# Editing an antibody Fv against a HicB family antitoxin

The starting design was a 238-residue antibody Fv directed at a type II toxin-antitoxin system HicB family antitoxin from Gemmatimonadota. The target sequence may represent one domain of that protein.

Target: MSTKAENINYYMNLPYGERVLREVLEDGSSYYVARVVELEGCTSHGDTPAEALWNLQDAKLLYIETMLEDGLEPPLPRNQAVQRAT

Starting design: VH: EVQLLESGGGLVQPGGSLRLSCGASGFTYDILTMSWVRQAPQKGLEWVSGIITYNGQTNYADSVKGRFTISRDNSRNTVYLQMNSLRAEDTAIYYCAKLKRSKERPPGKQPFDPWGQGTLVTVSS VL: DIVMTQSPDSLAVSLGERATINCKSSQSLLDPYYKKNKLAWYQQKPGQPPKVLISWASTRASGVPDRFSGSGSGTDFTLTINSLQAEDVAVYFCQQYGNFPRTFGQGTRLEIK

Folding the sequences together gives this model.
Amino acid sequence: MSTKAENINYYMNLPYGERVLREVLEDGSSYYVARVVELEGCTSHGDTPAEALWNLQDAKLLYIETMLEDGLEPPLPRNQAVQRAT
Amino acid sequence: EVQLLESGGGLVQPGGSLRLSCGASGFTYDILTMSWVRQAPQKGLEWVSGIITYNGQTNYADSVKGRFTISRDNSRNTVYLQMNSLRAEDTAIYYCAKLKRSKERPPGKQPFDPWGQGTLVTVSS
Amino acid sequence: DIVMTQSPDSLAVSLGERATINCKSSQSLLDPYYKKNKLAWYQQKPGQPPKVLISWASTRASGVPDRFSGSGSGTDFTLTINSLQAEDVAVYFCQQYGNFPRTFGQGTRLEIK
């Protein structure tokens, strides 16, 4: 019964974890790398943490779309099953 | 194929308000990031504001922060720009534009494609 | 903000000849992770919205004729129109899309000589 659009919307609305780290380039300048914790290789970057997180939303959509097109089920977020703040 | 149509432009006095609408056709997942870009003869093209449709995250140019509010209604595939405290320098054609969807990397770093036809906003006493 | 400066502001070129438009950014547009330049070129004909011609400094958008090419890296970029056609009369803009806010060059008006 699910359509491709319904499947993509389902995963996009799940509570995936997001993390941003600062990276320093060889010339001493920095940029920020954001990643989706449960989606290996789902990353983005920007000049600020907010920009990196903004760009990460497109990375997440592409990642989920590509997995579903390949007949794969994206990993579920840990927040879905077991995550609790410590 | 995504198509965009702006509406709500018009003549308004300085200090006034106006709300623009951008209707989009297409699948919801193809319409992730929407922006307003304006064009005036003295300033050329200027990015104004953007919104990520899935989570409602917004960003604004410094020139409009505190005066303009971007919002969305995903059930209608529509993005809005509420413009308050309008000034003469806000006079422009306002386009809505979509971030180009592409499987090419890096994510989130694409030009605008497509653009709507634009709606004229004139702020004059 | 990254300032984008185009040159010239306008130019006139004979049909069939080459037009060259330059764009300079105040900061490098080379993506440090993907090693690609975050630069687009747009064409805007009178009464129309901009239309993307080139992305990533050198990649033509679908349906854009081969006579349009983009080149350059870092802070210096060029749009070249080989064998100019009458329908190429327009204003051309460069745009960076690496940083917020996204910023545009002031535009270059191209006319037939």

Every structure and outcome here was computed from a structural model, so each is plausible but unconfirmed by measurement. Binder residues are marked heavy or light and numbered sequentially along each chain, without an antibody numbering scheme.

The heavy chain lay mostly along the target's helical stretch from E51 to E69. Heavy T33, I52, Q57 and N59 surrounded target W54 together with light F100. Heavy R101 and K103 formed salt bridges with target E65 and E69, respectively, and light R102 paired with target E51. Heavy Y29 and Y54 reached target I8 and M12, while light CDR-L1 covered the target's strand residues L25, Y31 and H45.

A script chose the edits. Each mutant was made from, and compared with, the best design at that point, called the parent.

## Heavy CDR-H3 and the light-chain loops

Heavy G108L lowered predicted affinity sharply and was discarded. In the parent, the glycine backbone hydrogen-bonded to target D58. The mutant could not be placed reliably on the target, so there were no new contacts to inspect. Glycine fits tight spaces and adopts unusual backbone angles, and leucine may have disturbed either feature.

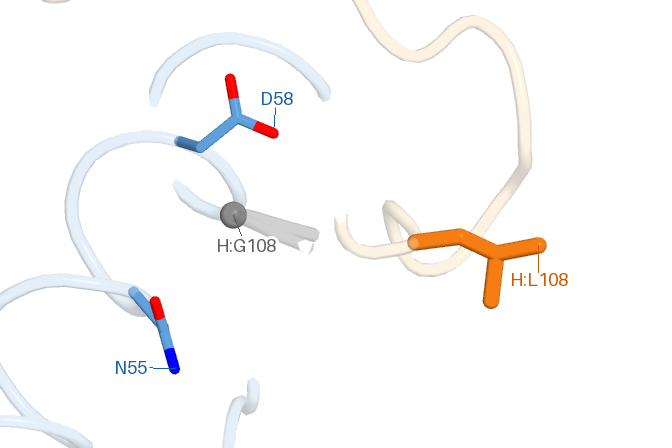
Heavy G108L laid onto the parent's pose, with the old side chain in gray, the new one in orange, and target N55 and D58 in blue. Throughout, dashed lines are the polar contacts of just the one model drawn; the discussion ignores those that don't recur across predictions.

Heavy G108R scored far below the parent and was dropped. Arginine could in principle have replaced the backbone bond with a salt bridge to target D58, but again no dependable pose emerged. Similar results from a hydrophobic and a charged side chain suggested a problem of room or loop shape.

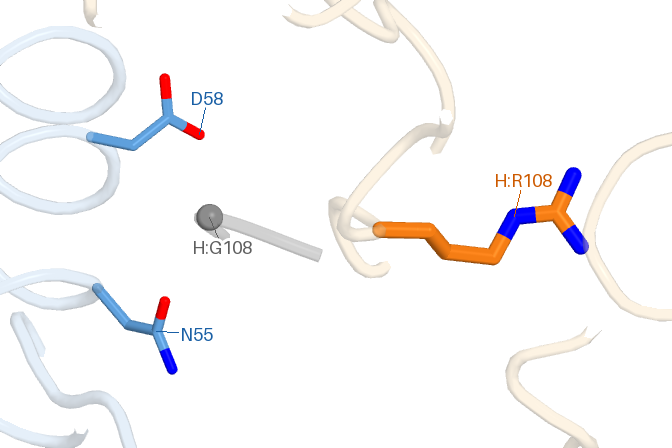
Heavy G108R laid onto the parent's pose, beside target N55 and D58.

Heavy K103R with light P32L raised predicted affinity, and both edits were carried forward. The arginine kept the lysine's contact with target L62 and its salt bridge to target E69, and added a hydrogen bond to target T66. Its broad guanidinium group can serve neighboring acceptors at once. Light L32 rested against target L25 and Y31, as the proline had, on a patch suited to hydrophobic side chains. Elsewhere, heavy L32 met target Q57, and light Y34 gained a hydrogen bond to target H45. Neither edit was tested alone, so the gain belonged to the pair.

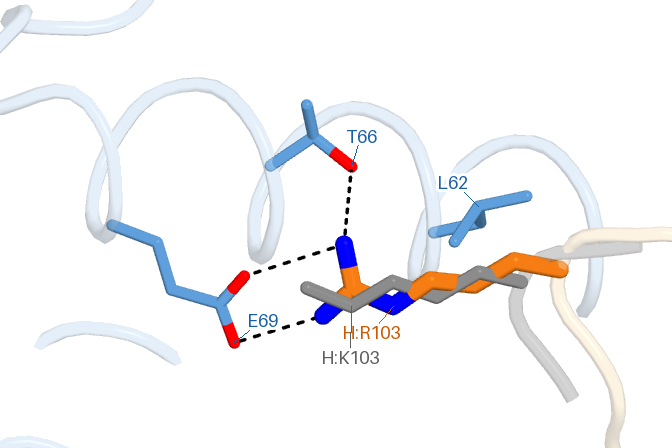
Heavy K103R with target L62, T66 and E69.

Light N99S scored about level with the parent and was not kept. In this parent the asparagine only grazed target D47 and E51, whereas the serine hydrogen-bonded to target D47. A polar contact must repay the cost of displacing water, which may be why the new bond brought no clear benefit.

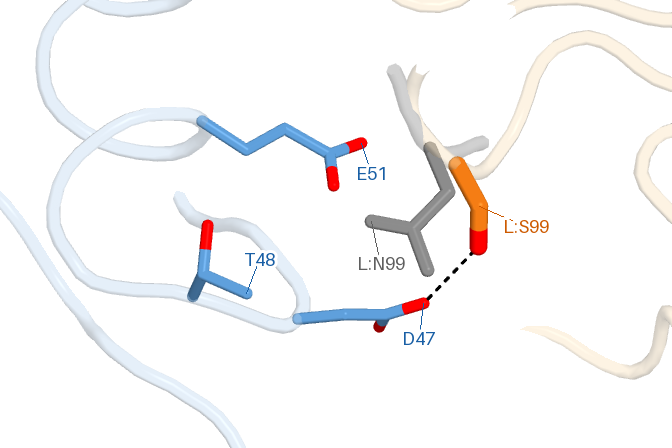
Light N99S near target D47, T48 and E51.

## Along the target helix from E51 to E69

With heavy T33Q, predicted affinity rose, and the mutant became the parent. Threonine had simply leaned against target W54. Glutamine preserved that contact and added a hydrogen bond to the same residue. Its longer side chain probably brought a polar group within reach while still covering the tryptophan.

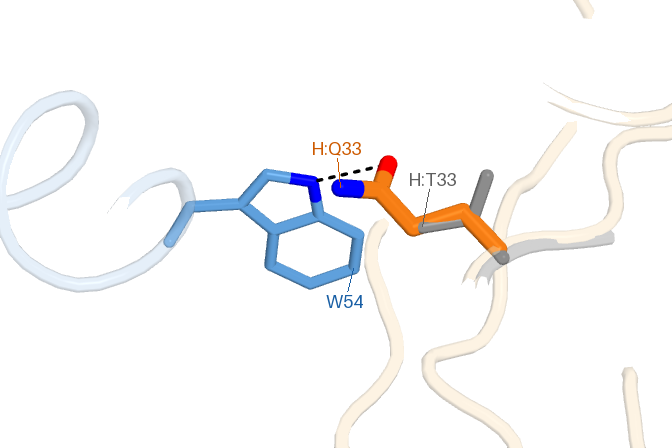
Heavy T33Q beside target W54.

Heavy I52Y scored far below the parent and was set aside. The isoleucine had fitted against target W54 and Q57, but with tyrosine the model found no trustworthy arrangement of the complex. A rigid aromatic ring may have suited this site less well than a compact branched side chain, though no contacts were available to confirm it.

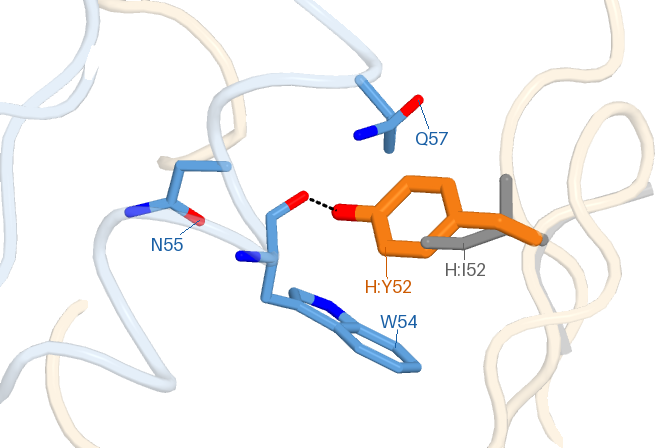
Heavy I52Y with target W54, N55 and Q57.

Predicted affinity fell with heavy R101K, so arginine stayed. In the parent it formed salt bridges with both target D58 and E65 and lay against target L61. Lysine retained only the bridge to E65. The hydrogen bond from heavy K109 to the target H45 backbone also disappeared, although heavy Q33 gained one to target D58 and the light F100 backbone gained one to target E51. Since the charge was unchanged, arginine's reach and wider head group were the likely difference.

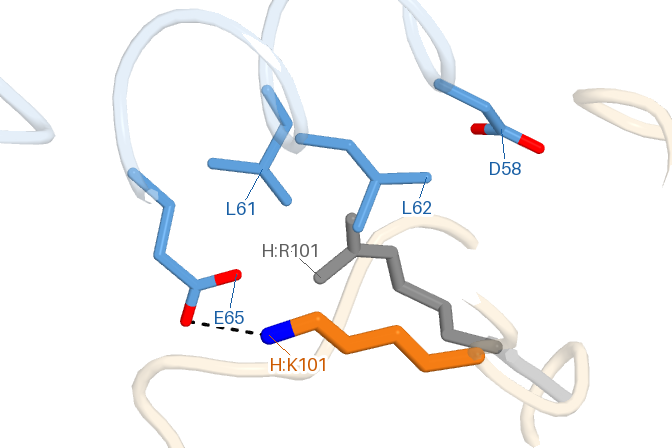
Heavy R101K among target D58, L61, L62 and E65.

The mutant combining heavy P107H and light R102P scored below the parent, and neither edit was retained. Histidine touched target D58 and A59 much as proline had. At light 102, proline gave up the salt bridge to target E51 and made no lasting contact. Heavy Q33 lost its hydrogen bond to target W54, while heavy P106 and K109 made new contacts with target H45, the lysine losing its bond to that residue's backbone. The missing salt bridge was a plausible cost, but the effects of the two edits could not be separated.

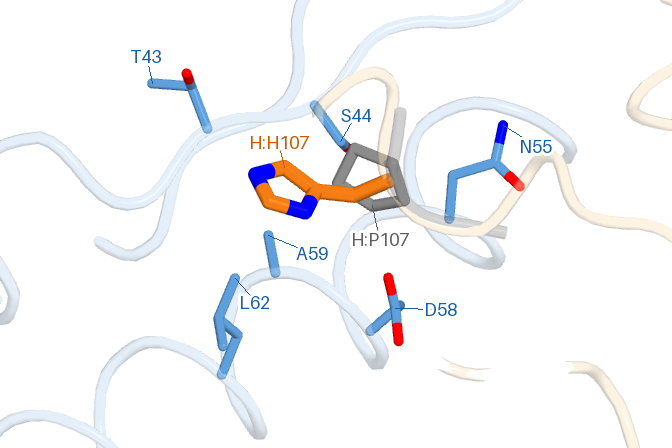
Heavy P107H with target T43, S44, N55, D58, A59 and L62.

## Heavy CDR-H1

Heavy Y29F caused a large fall in predicted affinity and was discarded. Tyrosine had rested on target A5 and I8, whereas phenylalanine held no consistent contact. Farther away, light R102 lost its salt bridge to target E51 and heavy K109 lost its bond to the target H45 backbone, while the light F100 backbone gained a bond to target E51. The hydroxyl may have helped position the ring, and with it the Fv. It had no evident target partner in the parent, however, so the contacts only partly explained the size of the fall.

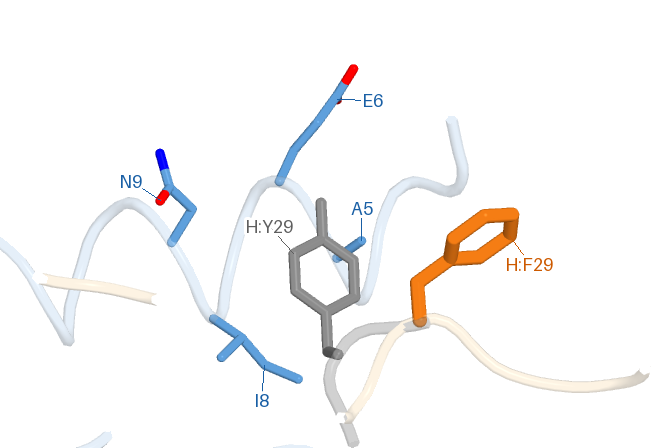
Heavy Y29F near target A5, E6, I8 and N9.

Heavy Q33A scored below the parent, which kept its glutamine. Alanine lost the hydrogen bond to target W54 and scarcely reached that residue. Glutamine had now outscored both threonine and alanine, consistent with a site that rewarded length combined with a polar tip.

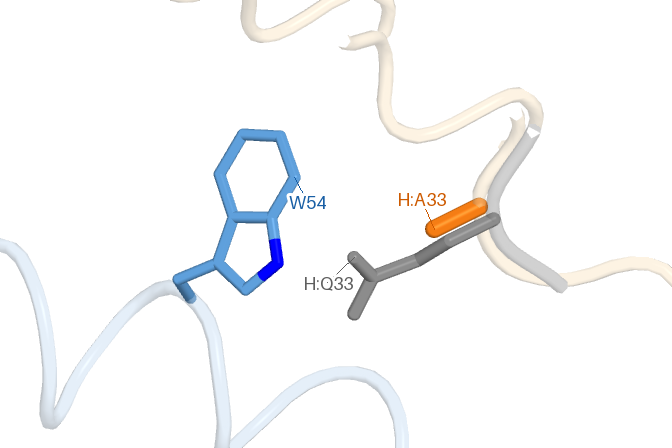
Heavy Q33A beside target W54.

## Around target H45, W54 and N55

Heavy K109L raised predicted affinity and entered the parent. Lysine had hydrogen-bonded to the backbone of target H45. Leucine instead settled against target N55, and light Y34 gained a packing contact with target H45. Partly burying a lysine is costly without a countercharge, so a neutral side chain that filled the space may have been worth more than the hydrogen bond.

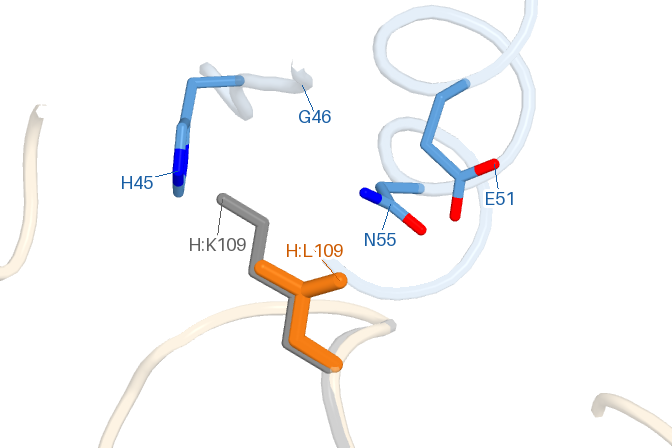
Heavy K109L with target H45, G46, E51 and N55.

Heavy P107S together with light F100L scored far below the parent, and both were dropped. Proline had sat against target D58 and A59, while serine only brushed these and target N55. Light L100 kept the phenylalanine's contacts with target E51 and W54 and added a backbone hydrogen bond to E51, and heavy L109 picked up target H45. Losing proline's rigidity could have loosened the loop, and losing the aromatic ring could have worsened the fit at target W54. This mutant did not distinguish between those explanations.

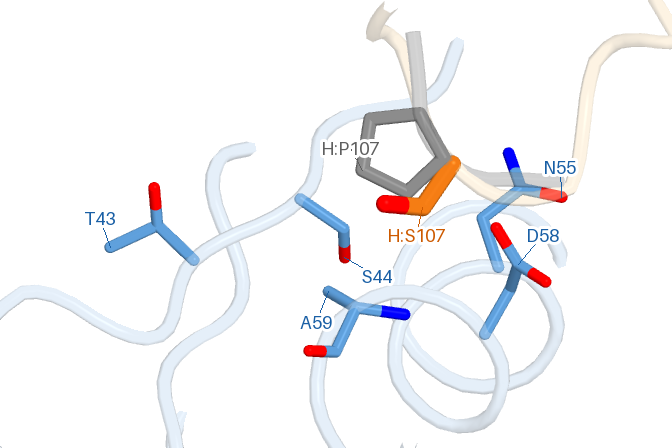
Heavy P107S with target T43, S44, N55, D58 and A59.

With heavy I52W, predicted affinity fell, and isoleucine remained. Tryptophan preserved the contacts with target W54 and Q57, extended to target D58 and hydrogen-bonded to the target W54 backbone. Its neighbors lost hydrogen bonds, however: heavy Q33 to target W54, and heavy N55 to target Q57. Both aromatic replacements therefore appeared to fit this cluster poorly. Size alone was not the explanation, since the larger tryptophan did less harm than tyrosine had in an earlier parent.

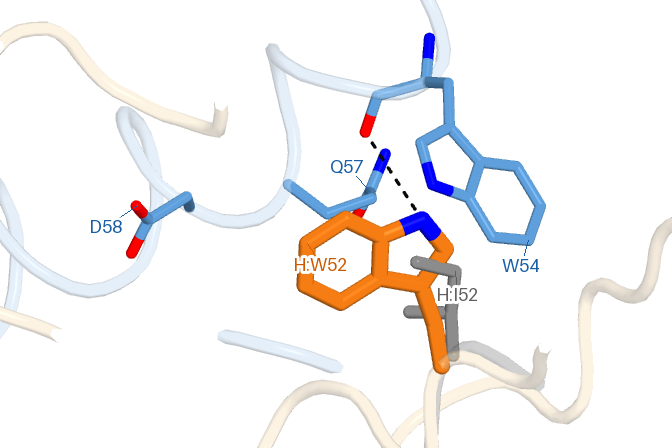
Heavy I52W against target W54, Q57 and D58.

## The margins of the interface

Heavy R105L with light A61L left predicted affinity essentially unchanged, and the parent stood. Neither position engaged the target consistently before or after the edits, so the added hydrophobic surface presumably had nothing on the target to cover.

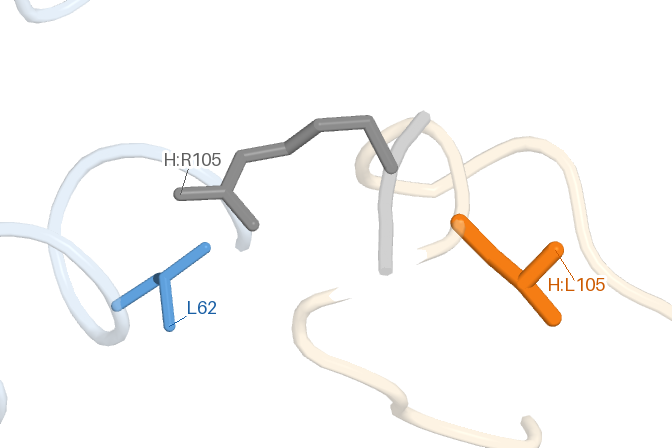
Heavy R105L with target L62.

Light Y97I scored above the parent and was kept. Tyrosine had only skimmed target E51, and isoleucine made no persistent contact. Around it the interface shifted: light N99 gained hydrogen bonds to target D47 and E51, and heavy Y29 gained contact with target I8. In exchange, heavy N55 lost its bond to target Q57, the heavy G108 backbone lost its bond to target D58, and light F100 stopped packing against target E51. The benefit was probably indirect, perhaps through a reseating of light CDR-L3, but these mixed changes did not clearly explain it.

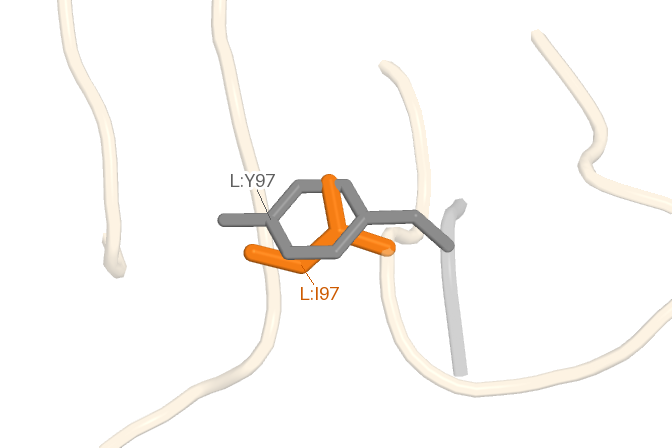
Light Y97I, with no target residue close enough to be drawn.

## The whole interface

The best design overall carried heavy T33Q, K103R and K109L with light P32L and Y97I. It scored far above the starting design, and its interface was predicted with confidence.

Final design: VH: EVQLLESGGGLVQPGGSLRLSCGASGFTYDILQMSWVRQAPQKGLEWVSGIITYNGQTNYADSVKGRFTISRDNSRNTVYLQMNSLRAEDTAIYYCAKLKRSRERPPGLQPFDPWGQGTLVTVSS VL: DIVMTQSPDSLAVSLGERATINCKSSQSLLDLYYKKNKLAWYQQKPGQPPKVLISWASTRASGVPDRFSGSGSGTDFTLTINSLQAEDVAVYFCQQIGNFPRTFGQGTRLEIK

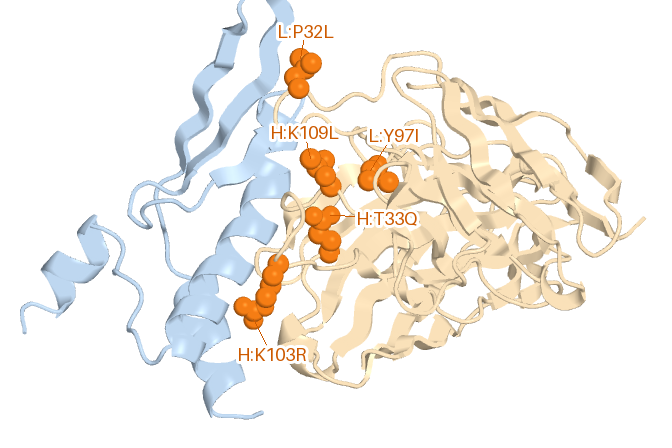
The final complex, with the target in pale blue, the binder in pale orange and the side chains that differ from the start as orange spheres.

## What this target wants from a binder

The predictions favored a close fit around target W54. That meant a long, polar glutamine at heavy 33 and a compact, branched isoleucine at heavy 52, supported by heavy Q57, heavy N59 and light F100. At the target's acidic D58, E65 and E69, they favored arginine. It outscored lysine directly at heavy 101 and was part of an improving pair at heavy 103. The other half of that pair, light L32, covered target L25 and Y31.

They also favored tyrosine at heavy 29, which in the final model lay against target K4, A5 and I8 and hydrogen-bonded to K4. Heavy CDR-H3 did best with glycine at 108 and hydrophobic leucine at 109, the latter ending up against target H45. Isoleucine was preferred to tyrosine at light 97, just outside the direct contacts. Heavy P107, light F100 and light R102 looked worth preserving, although each was changed only alongside another edit.

The changes to avoid, by these predictions, were bulky side chains at heavy 108, aromatics at heavy 52, a short side chain at heavy 33 and removal of the hydroxyl at heavy 29. Leucines at heavy 105 and light 61, clear of the target, brought no evident gain. An added hydrogen bond was also no guarantee of higher predicted affinity, particularly when neighboring residues lost theirs.